The target is shikimate kinase from Bacillaceae.

Target sequence: MRKNIVLVGFMGTGKSTVGKLLAEQLNRTFYDMDDVIVEKEGKSVAEIFSTKGERYFREVERKWTINYCTKKENAVVALGGGAFVQAPIREACLAHTEVVLLSLSWETWVERMEELKEGRPLLQEKNVKEIRNLFEERATMYAEAHHRIVTDGFTPEEVTEQIIALLQDEMQE

Starting nanobody, numbered sequentially along the chain: QVQLQESGGGLVQAGGSLRLSCAASGSIRRSVTRTWYRQAPGKQREWVATMLANGRIRYASSVEGRFTLSRDNAKNTVYLQMNSLKPEDTAVYYCNLQQRNKEYWGQGTQVTVSS

A model of the two together, with the target as the first chain:
């Protein structure tokens, strides 16, 4: 009986690209939870926030993320930003799925900083120290994942190969 | 519990070579990531090279072409061959092993490159 695989991580770590490749190689179905929420609500994430508020979005996020992680079979699920911070989501995923963190070092993040800030006005308002504090805070929240994959310098294909190797290692225990 | 033991550091003239070793012992899984970092006095720790379980390797741009990472699986040991050494390579070199969601660090070995 194969557990679903759940990918968590910061923006810019390639969760959707790696998740799609992983699902293709393992012959599983791929779900991106941000896309799922948009489909179920018929609205963009920004539109949901502006018309129904953040509390509503978090409730919808919790409902569908737990459902897809625990009820779908043979799946790879990429979580939206902030989803794993919600305790009910984190507890359900840790109990019922294999949770894999895709991580990126601060040094590599800094090299990509201008690209990553381009579509994100909130990041453009922060100085480098404030962004680093956010990254460090988020990293501690993700520390509960079952596995951590460092992505620095590796292609999505190489990251996918490493995930497959660690899943095989877990099966042999 | 995993324990790491580095060796091979020392003093060498610019242009010379050194080979660092990092032997791992304890409960080691097949799917481990092996990494070298270095830290010069007064500077932040710098990534040097990483090897994935399947043998794929990446190097920091500052050392690519000069440093080669390899391993001996029977001994659970990784090696960092450092050629064409420069004074700016002077640092304490730390090995790191990551499995599941845990990291393990060696105590470090000093590399000093004289001009």
């Amino acid at each position: 009986m194969r557990k679903n695989i759940v990918l968590v991580g910061f923006m810019g770590t390639g969760k959707s690209t790696v998740g799609k490749l992983l699902a293709e190689q393992l012959n599983r179905t791929f779900y991106d939870m941000d896309d799922v929420i948009v489909e179920k609500e018929g609205k963009s994430v920004a539109e949901i926030f502006s018309t129904k508020g953040e509390r509503y979005f978090r409730e919808v996020e919790r409902k569908w993320t737990i459902n897809y992680c625990t009820k779908k079979e043979n799946a790879v699920v990429a979580l939206g930003g902030g989803a794993f911070v919600q305790a009910p989501i984190r507890e359900a995923c840790l109990a019922h799925t294999e949770v894999v963190l895709l991580s990126l070092s601060w040094e590599t993040w800094v090299e990509r900083m201008e690209e990553l800030k381009e579509g994100r006005p909130l990041l453009q308002e922060k100085n480098v120290k404030e962004i680093r504090n956010l990254f460090e805070e988020r990293a501690t929240m993700y520390a509960e994942a079952h596995h951590r994959i460092v992505t620095d310098g590796f292609t999505p294909e190489e990251v996918t190969e490493q995930i497959i190797a660690l899943l095989q290692d877990e099966m042999q225990e | 519990q995993v324990q790491l033991q580095e060796s091979g550091g020392g003093l060498v003239q610019a242009g010379g070579s050194l080979r660092l070793s990092c032997a791992a012992s304890g409960s080691i899984r097949r799917s481990v990531t092996r990494t070298w970092y270095r830290q010069a006095p007064g500077k932040q720790r710098e990534w040097v090279a990483t090897m994935l379980a399947n043998g794929r390797i990446r190097y920091a741009s500052s050392v690519e072409g000069r440093f080669t990472l390899s391993r001996d699986n029977a001994k659970n040991t990784v090696y960092l061959q450092m050629n064409s050494l420069k004074p700016e390579d002077t640092a304490v070199y730390y090995c790191n092993l990551q499995q599941r969601n845990k990291e393990y660090w060696g105590q470090g070995t000093q590399v000093t490159v004289s001009s």

Every structure and binding outcome here is a computed prediction, and nothing has been measured.

Q: In the starting design, our first reference, binder Arg100 in CDR3 forms salt bridges with target Glu170 and Glu173 and a backbone-to-backbone hydrogen bond with Arg148. What does the change Arg100 to Tyr do?

A: Predicted affinity is lower. The mutant cannot be placed reliably on the target, but a neutral ring probably fails to replace the positive charge beside these glutamates.

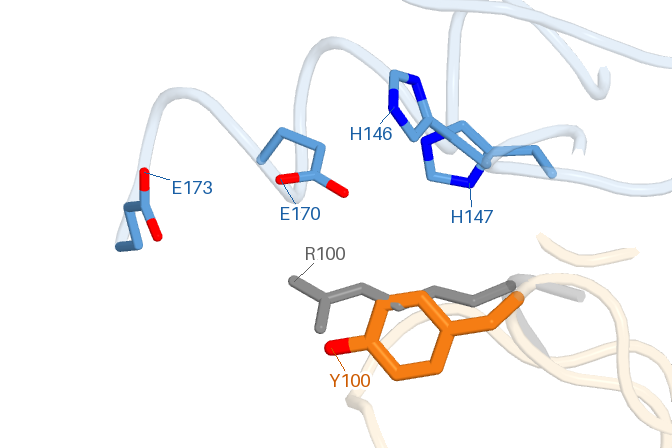
Arg100 to Tyr near target Glu170 and Glu173, with the old side chain gray, the new one orange and target residues blue. Only one of the repeated predictions is pictured each time, with dashes for its possible hydrogen bonds; the description keeps to bonds found in a majority of the models.

Q: In CDR1, binder Arg30 hydrogen-bonds to target Gln172, while Ser31 bonds to the backbone of target Ala165 and Leu166 and rests against Leu166 and Asp169. Both also bond to Asp169 through their backbones. What about Arg30 to Tyr with Ser31 to Arg?

A: The pair is predicted to be deleterious, and its contacts are uncertain. Arginine may be too large for the serine's snug site, though neither change is tested alone.

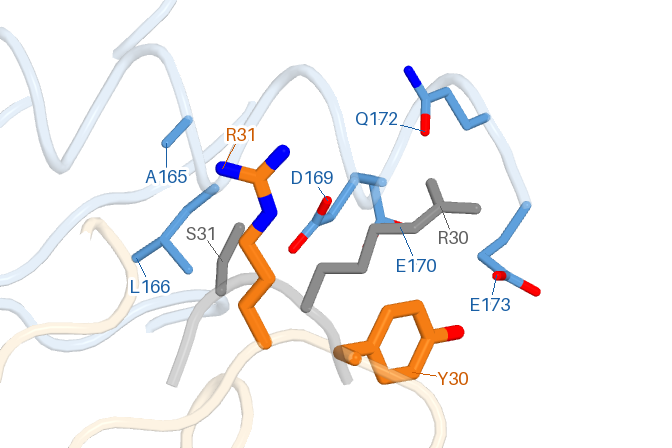
Arg30 to Tyr and Ser31 to Arg near target Leu166, Asp169 and Gln172.

Q: Binder Gln98 lies against target Arg148 and hydrogen-bonds to its backbone, while Arg100 pairs with target Glu170 and Glu173. How does Gln98 to Glu with Arg100 to Ser fare?

A: This mutant has lower predicted affinity and no dependable placement. Removing a positive charge and adding a negative one plausibly suits this largely acidic surface poorly.

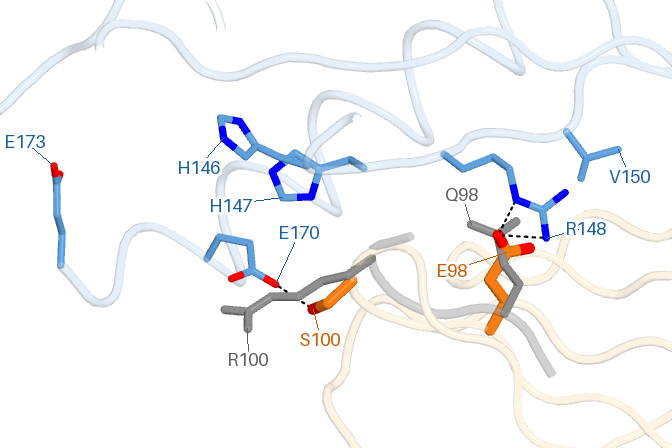
Gln98 to Glu and Arg100 to Ser near target Arg148, Glu170 and Glu173.

Q: Binder Asn101 hydrogen-bonds to the backbone of target Ala143 and Ala145, and both touches His146 and pairs backbones with it. What follows from Asn101 to Thr?

A: The change is predicted to be deleterious. No clear binding mode emerges, but the shorter, branched threonine probably cannot reach this target loop as the amide does.

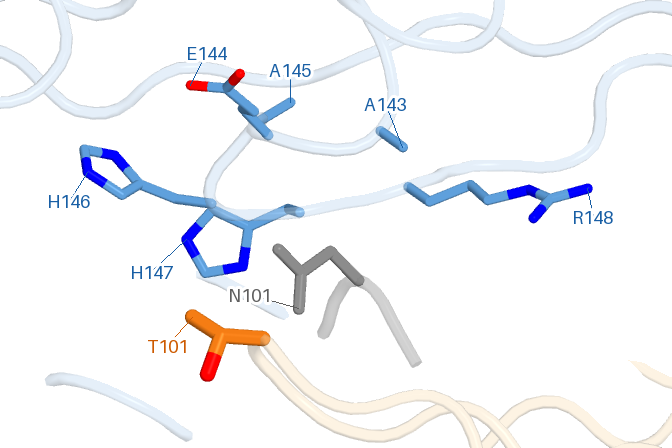
Asn101 to Thr near target Ala143, Ala145 and His146.

Q: Binder Arg56 in CDR2 leans on target Glu158 and forms salt bridges with it and Glu161. What does Arg56 to Trp do?

A: It lowers predicted affinity and leaves the complex poorly defined. A bulky, uncharged ring is likely a poor partner for this acidic stretch of helix.

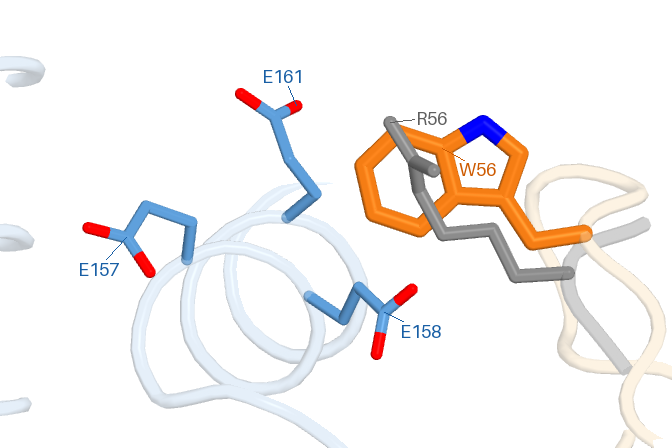
Arg56 to Trp near target Glu157, Glu158 and Glu161.

Q: Binder Arg100 reaches target Glu170 and Glu173, and its neighbour Asn101 holds the target backbone around His146. What about Arg100 to Gln with Asn101 to Tyr?

A: Predicted affinity is lower, with no trustworthy arrangement to inspect. Losing the arginine's charge, the asparagine's fit, or both could be responsible.

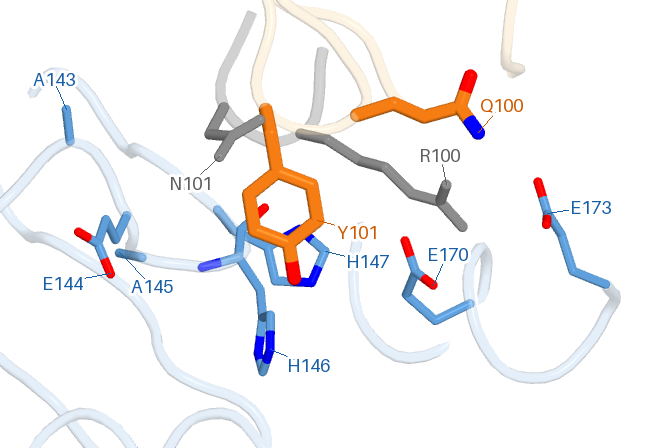
Arg100 to Gln and Asn101 to Tyr, laid onto the reference pose near target His146, Glu170 and Glu173.

Q: Binder Val32 only grazes target Gln162. How does Val32 to Thr fare?

A: It is predicted to be neutral and is not kept. The similarly shaped threonine makes no lasting target contact, so the interface probably notices little difference.

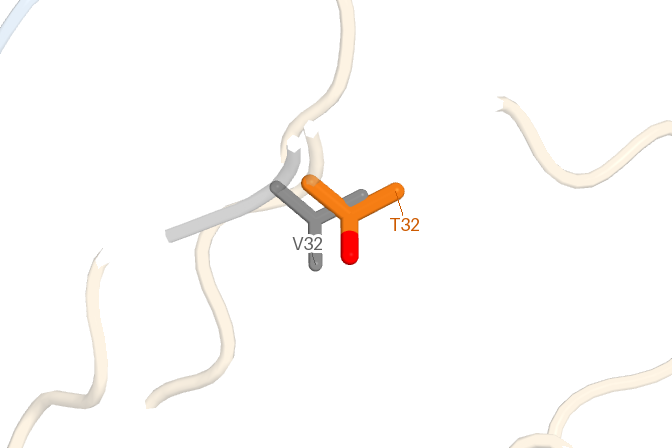
Val32 to Thr, with no target residue close enough to draw.

Q: Binder Leu52 sits against target Phe154 and Gln162, and Arg100 bridges target Glu170 and Glu173. What follows from Leu52 to Arg with Arg100 to Gly?

A: Together they are predicted to be deleterious. The geometry is unresolved, but a charge at a nonpolar contact and the removal of a salt-bridging side chain could each be costly.

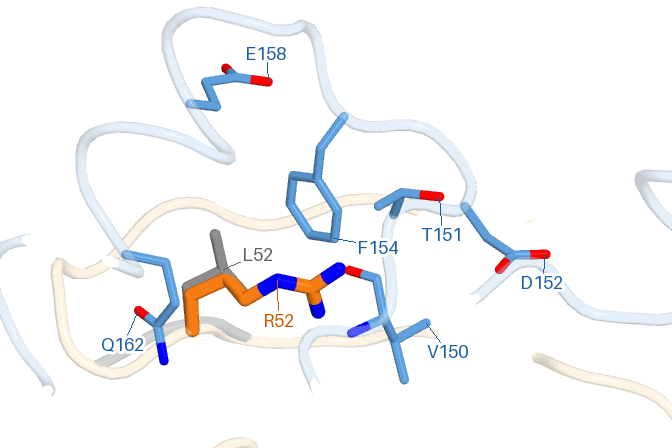
Leu52 to Arg, laid onto the reference pose near target Phe154 and Gln162.

Q: Binder Arg56 pairs with target Glu158 and Glu161. Binder Arg58 also pairs with Glu158, touches target Gly153 and Phe154, and hydrogen-bonds to the Gly153 backbone. What do Arg56 to Lys and Arg58 to Lys do?

A: Predicted affinity is higher, and this mutant becomes the reference. Lys56 still touches Glu158 but forms its salt bridge only with Glu161. Lys58 keeps the arginine's interactions except the packing against Gly153. Slimmer side chains of the same charge may fit more easily, although no new contact explains the gain.

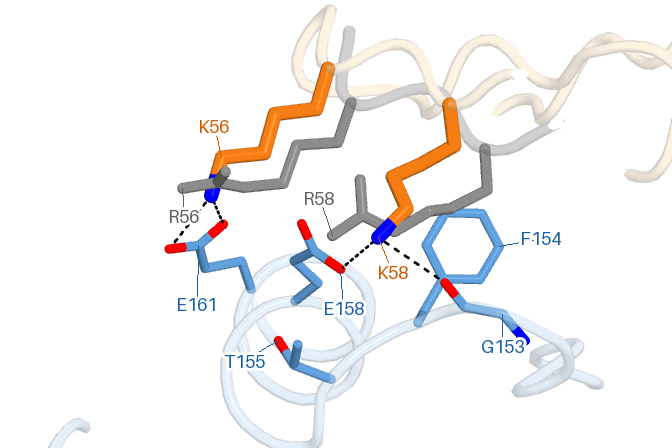
Arg56 to Lys and Arg58 to Lys near target Gly153, Phe154, Glu158 and Glu161.

Q: Binder Ile57, between those lysines, has no persistent contact with the target. What about Ile57 to Thr?

A: The change is predicted to be beneficial and joins the lysines in the reference. Threonine makes no steady contact either, so the interface offers no explanation. An indirect effect on CDR2 is possible.

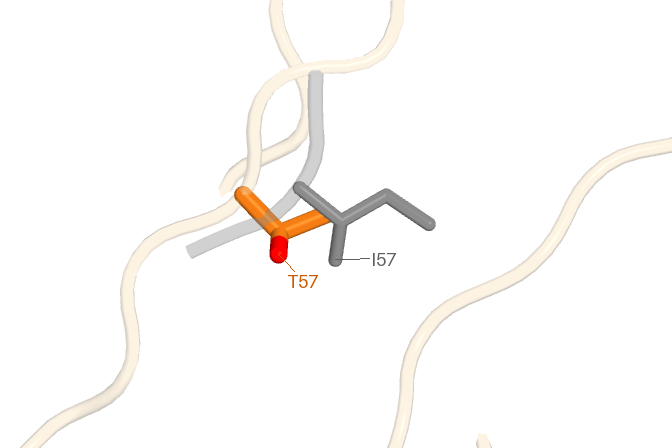
Ile57 to Thr, with no target residue close enough to draw.

Q: Binder Leu52 still meets target Phe154 and Gln162, and Arg100 still meets target Glu170 and Glu173. How does Leu52 to Arg with Arg100 to Gln fare?

A: Predicted affinity is far lower, and the binder finds no convincing position. Glutamine restores length that glycine lacks, but no charge, and Arg52 may again disturb the packing. Their shares cannot be separated.

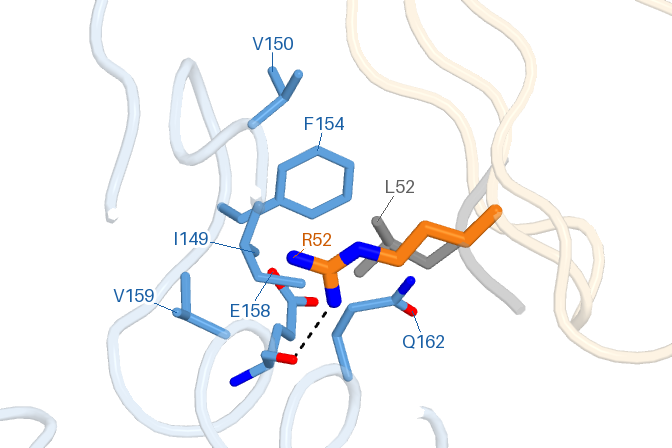
Leu52 to Arg near target Phe154, Glu158 and Gln162.

Q: In this reference, binder Arg30 bonds through its backbone to target Asp169, and Leu52 rests on target Phe154 and Gln162. What follows from Arg30 to Lys with Leu52 to Phe?

A: The combination is predicted to be deleterious. Both new residues keep those contacts, and Lys30 adds a hydrogen bond to target Gln172. However, binder Asn54 loses its bond to target Glu161, and binder Lys56 and Gln98 no longer pack against target Glu158 and Arg148, respectively. The larger ring may shift the binder, though Lys30 could contribute.

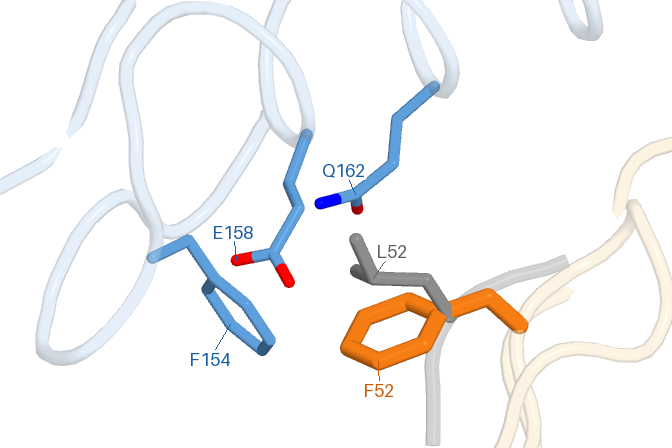
Leu52 to Phe near target Phe154, Glu158 and Gln162.

Q: Binder Thr33 hydrogen-bonds to target Gln162, while Arg100 pairs with target Glu170 and Glu173. What do Thr33 to Ser and Arg100 to Leu do?

A: They are predicted to be strongly deleterious, and the new contacts cannot be assigned. A hydrophobic leucine beside the glutamates is a likely cause, but the serine is not tested separately.

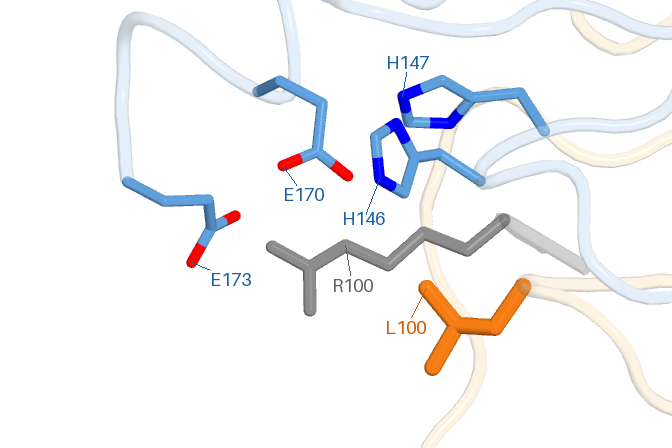
Arg100 to Leu near target His147, Glu170 and Glu173.

Q: Binder Ala53 bonds through its backbone to target Gln162, and binder Asn54 hydrogen-bonds to target Glu161. What about Ala53 to Ser with Asn54 to Thr?

A: Predicted affinity is far higher, and both changes enter the reference. Ser53 keeps the backbone bond and adds a side-chain bond to Gln162. Thr54 lies against Glu161 and bonds to Gln162 through its backbone. Meanwhile, binder Thr33 loses its bond to Gln162, and Lys58 gives up its hydrogen bond to target Gly153 and salt bridge with Glu158. A closer fit around Gln162 plausibly outweighs these losses, with the credit belonging to the pair.

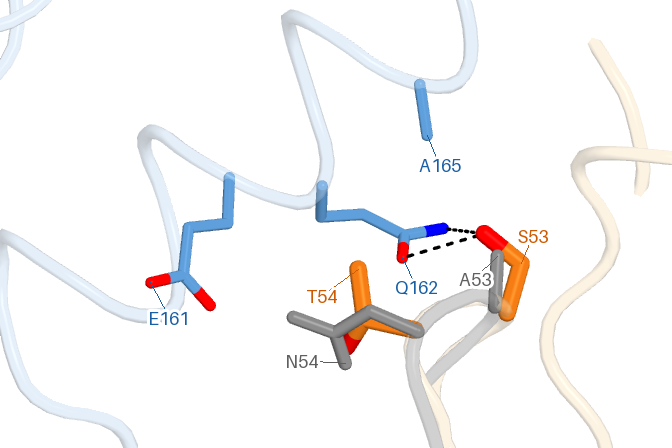
Ala53 to Ser and Asn54 to Thr near target Glu161, Gln162 and Ala165.

Q: Binder Arg100 retains its salt bridges with target Glu170 and Glu173 and its backbone pairing with Arg148. How does Arg100 to Tyr fare in this reference?

A: The mutant has far lower predicted affinity. Tyr100 keeps the backbone pairing, touches target His147 and hydrogen-bonds to Glu173, while binder Asn101 shifts its packing from target His146 to Ala145. These contacts apparently cannot replace the salt bridges, which points to charge as the need here.

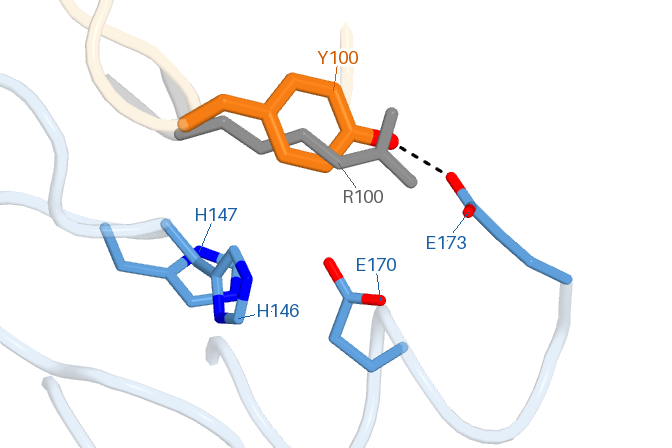
Arg100 to Tyr near target His146, His147, Glu170 and Glu173.

Q: Binder Lys58 lies against target Gly153 and Phe154, and Gln98 bonds to the backbone of target Arg148. What follows from Lys58 to Gly with Gln98 to Asn?

A: Predicted affinity is about the same, so the reference stands. Gly58 only brushes those partners, and Asn98 keeps the bond. New contacts join binder Ser31, Trp47 and Lys56 to target Gln162, Asp152 and Glu161, respectively, while binder Thr54, Arg100 and Asn101 lose their own backbone bonds to the target. Gains and losses may roughly cancel.

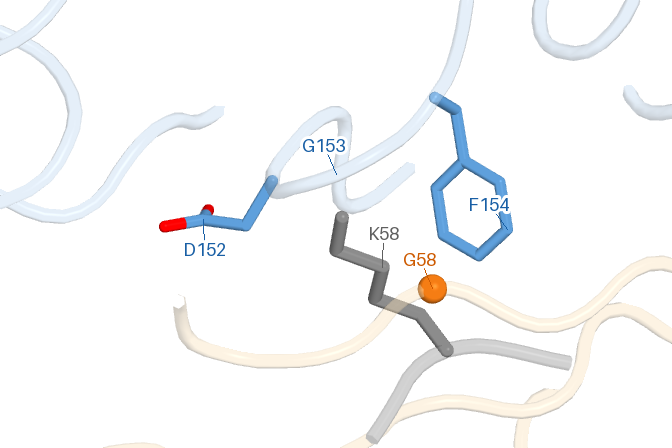
Lys58 to Gly near target Asp152, Gly153 and Phe154.

The best design carries Ala53 to Ser, Asn54 to Thr, Arg56 to Lys, Ile57 to Thr and Arg58 to Lys, all in CDR2. Its predicted affinity is far higher than the starting design's, and its interface is modelled with confidence.

Final sequence: QVQLQESGGGLVQAGGSLRLSCAASGSIRRSVTRTWYRQAPGKQREWVATMLSTGKTKYASSVEGRFTLSRDNAKNTVYLQMNSLKPEDTAVYYCNLQQRNKEYWGQGTQVTVSS

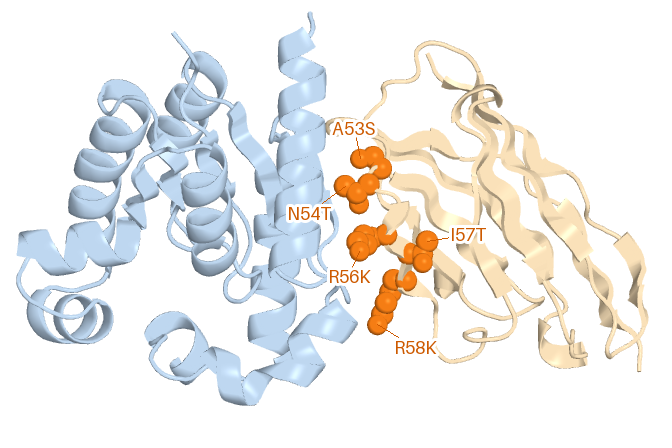
The final complex, with the target pale blue, the binder pale orange and side chains that differ from the start as orange spheres.

The predictions favor a binder that meets this target's acidic helix with positive charge. The clearest case is binder Arg100, facing target Glu170 and Glu173: every mutant that replaces it has lower predicted affinity. Beside it, they favor Asn101 against the target loop at His146, and appear to accept either glutamine or asparagine at binder position 98. Binder Arg29 forms salt bridges with target Asp169, Glu170 and Glu173, and binder Glu103 with target Arg148, though neither is varied.

In CDR2, the predictions favor Leu52 against target Phe154, the small hydroxyl pair Ser53 and Thr54 at target Glu161 and Gln162, and Lys56, Thr57 and Lys58, although position 58 seems tolerant. In CDR1, they favor keeping Arg30 and the compact Ser31 near target Asp169. They disfavor an uncharged residue at binder position 100, tryptophan at 56 and threonine at 101. Larger side chains at 31, 52 and 101 also look unfavorable, though that evidence comes only from paired changes.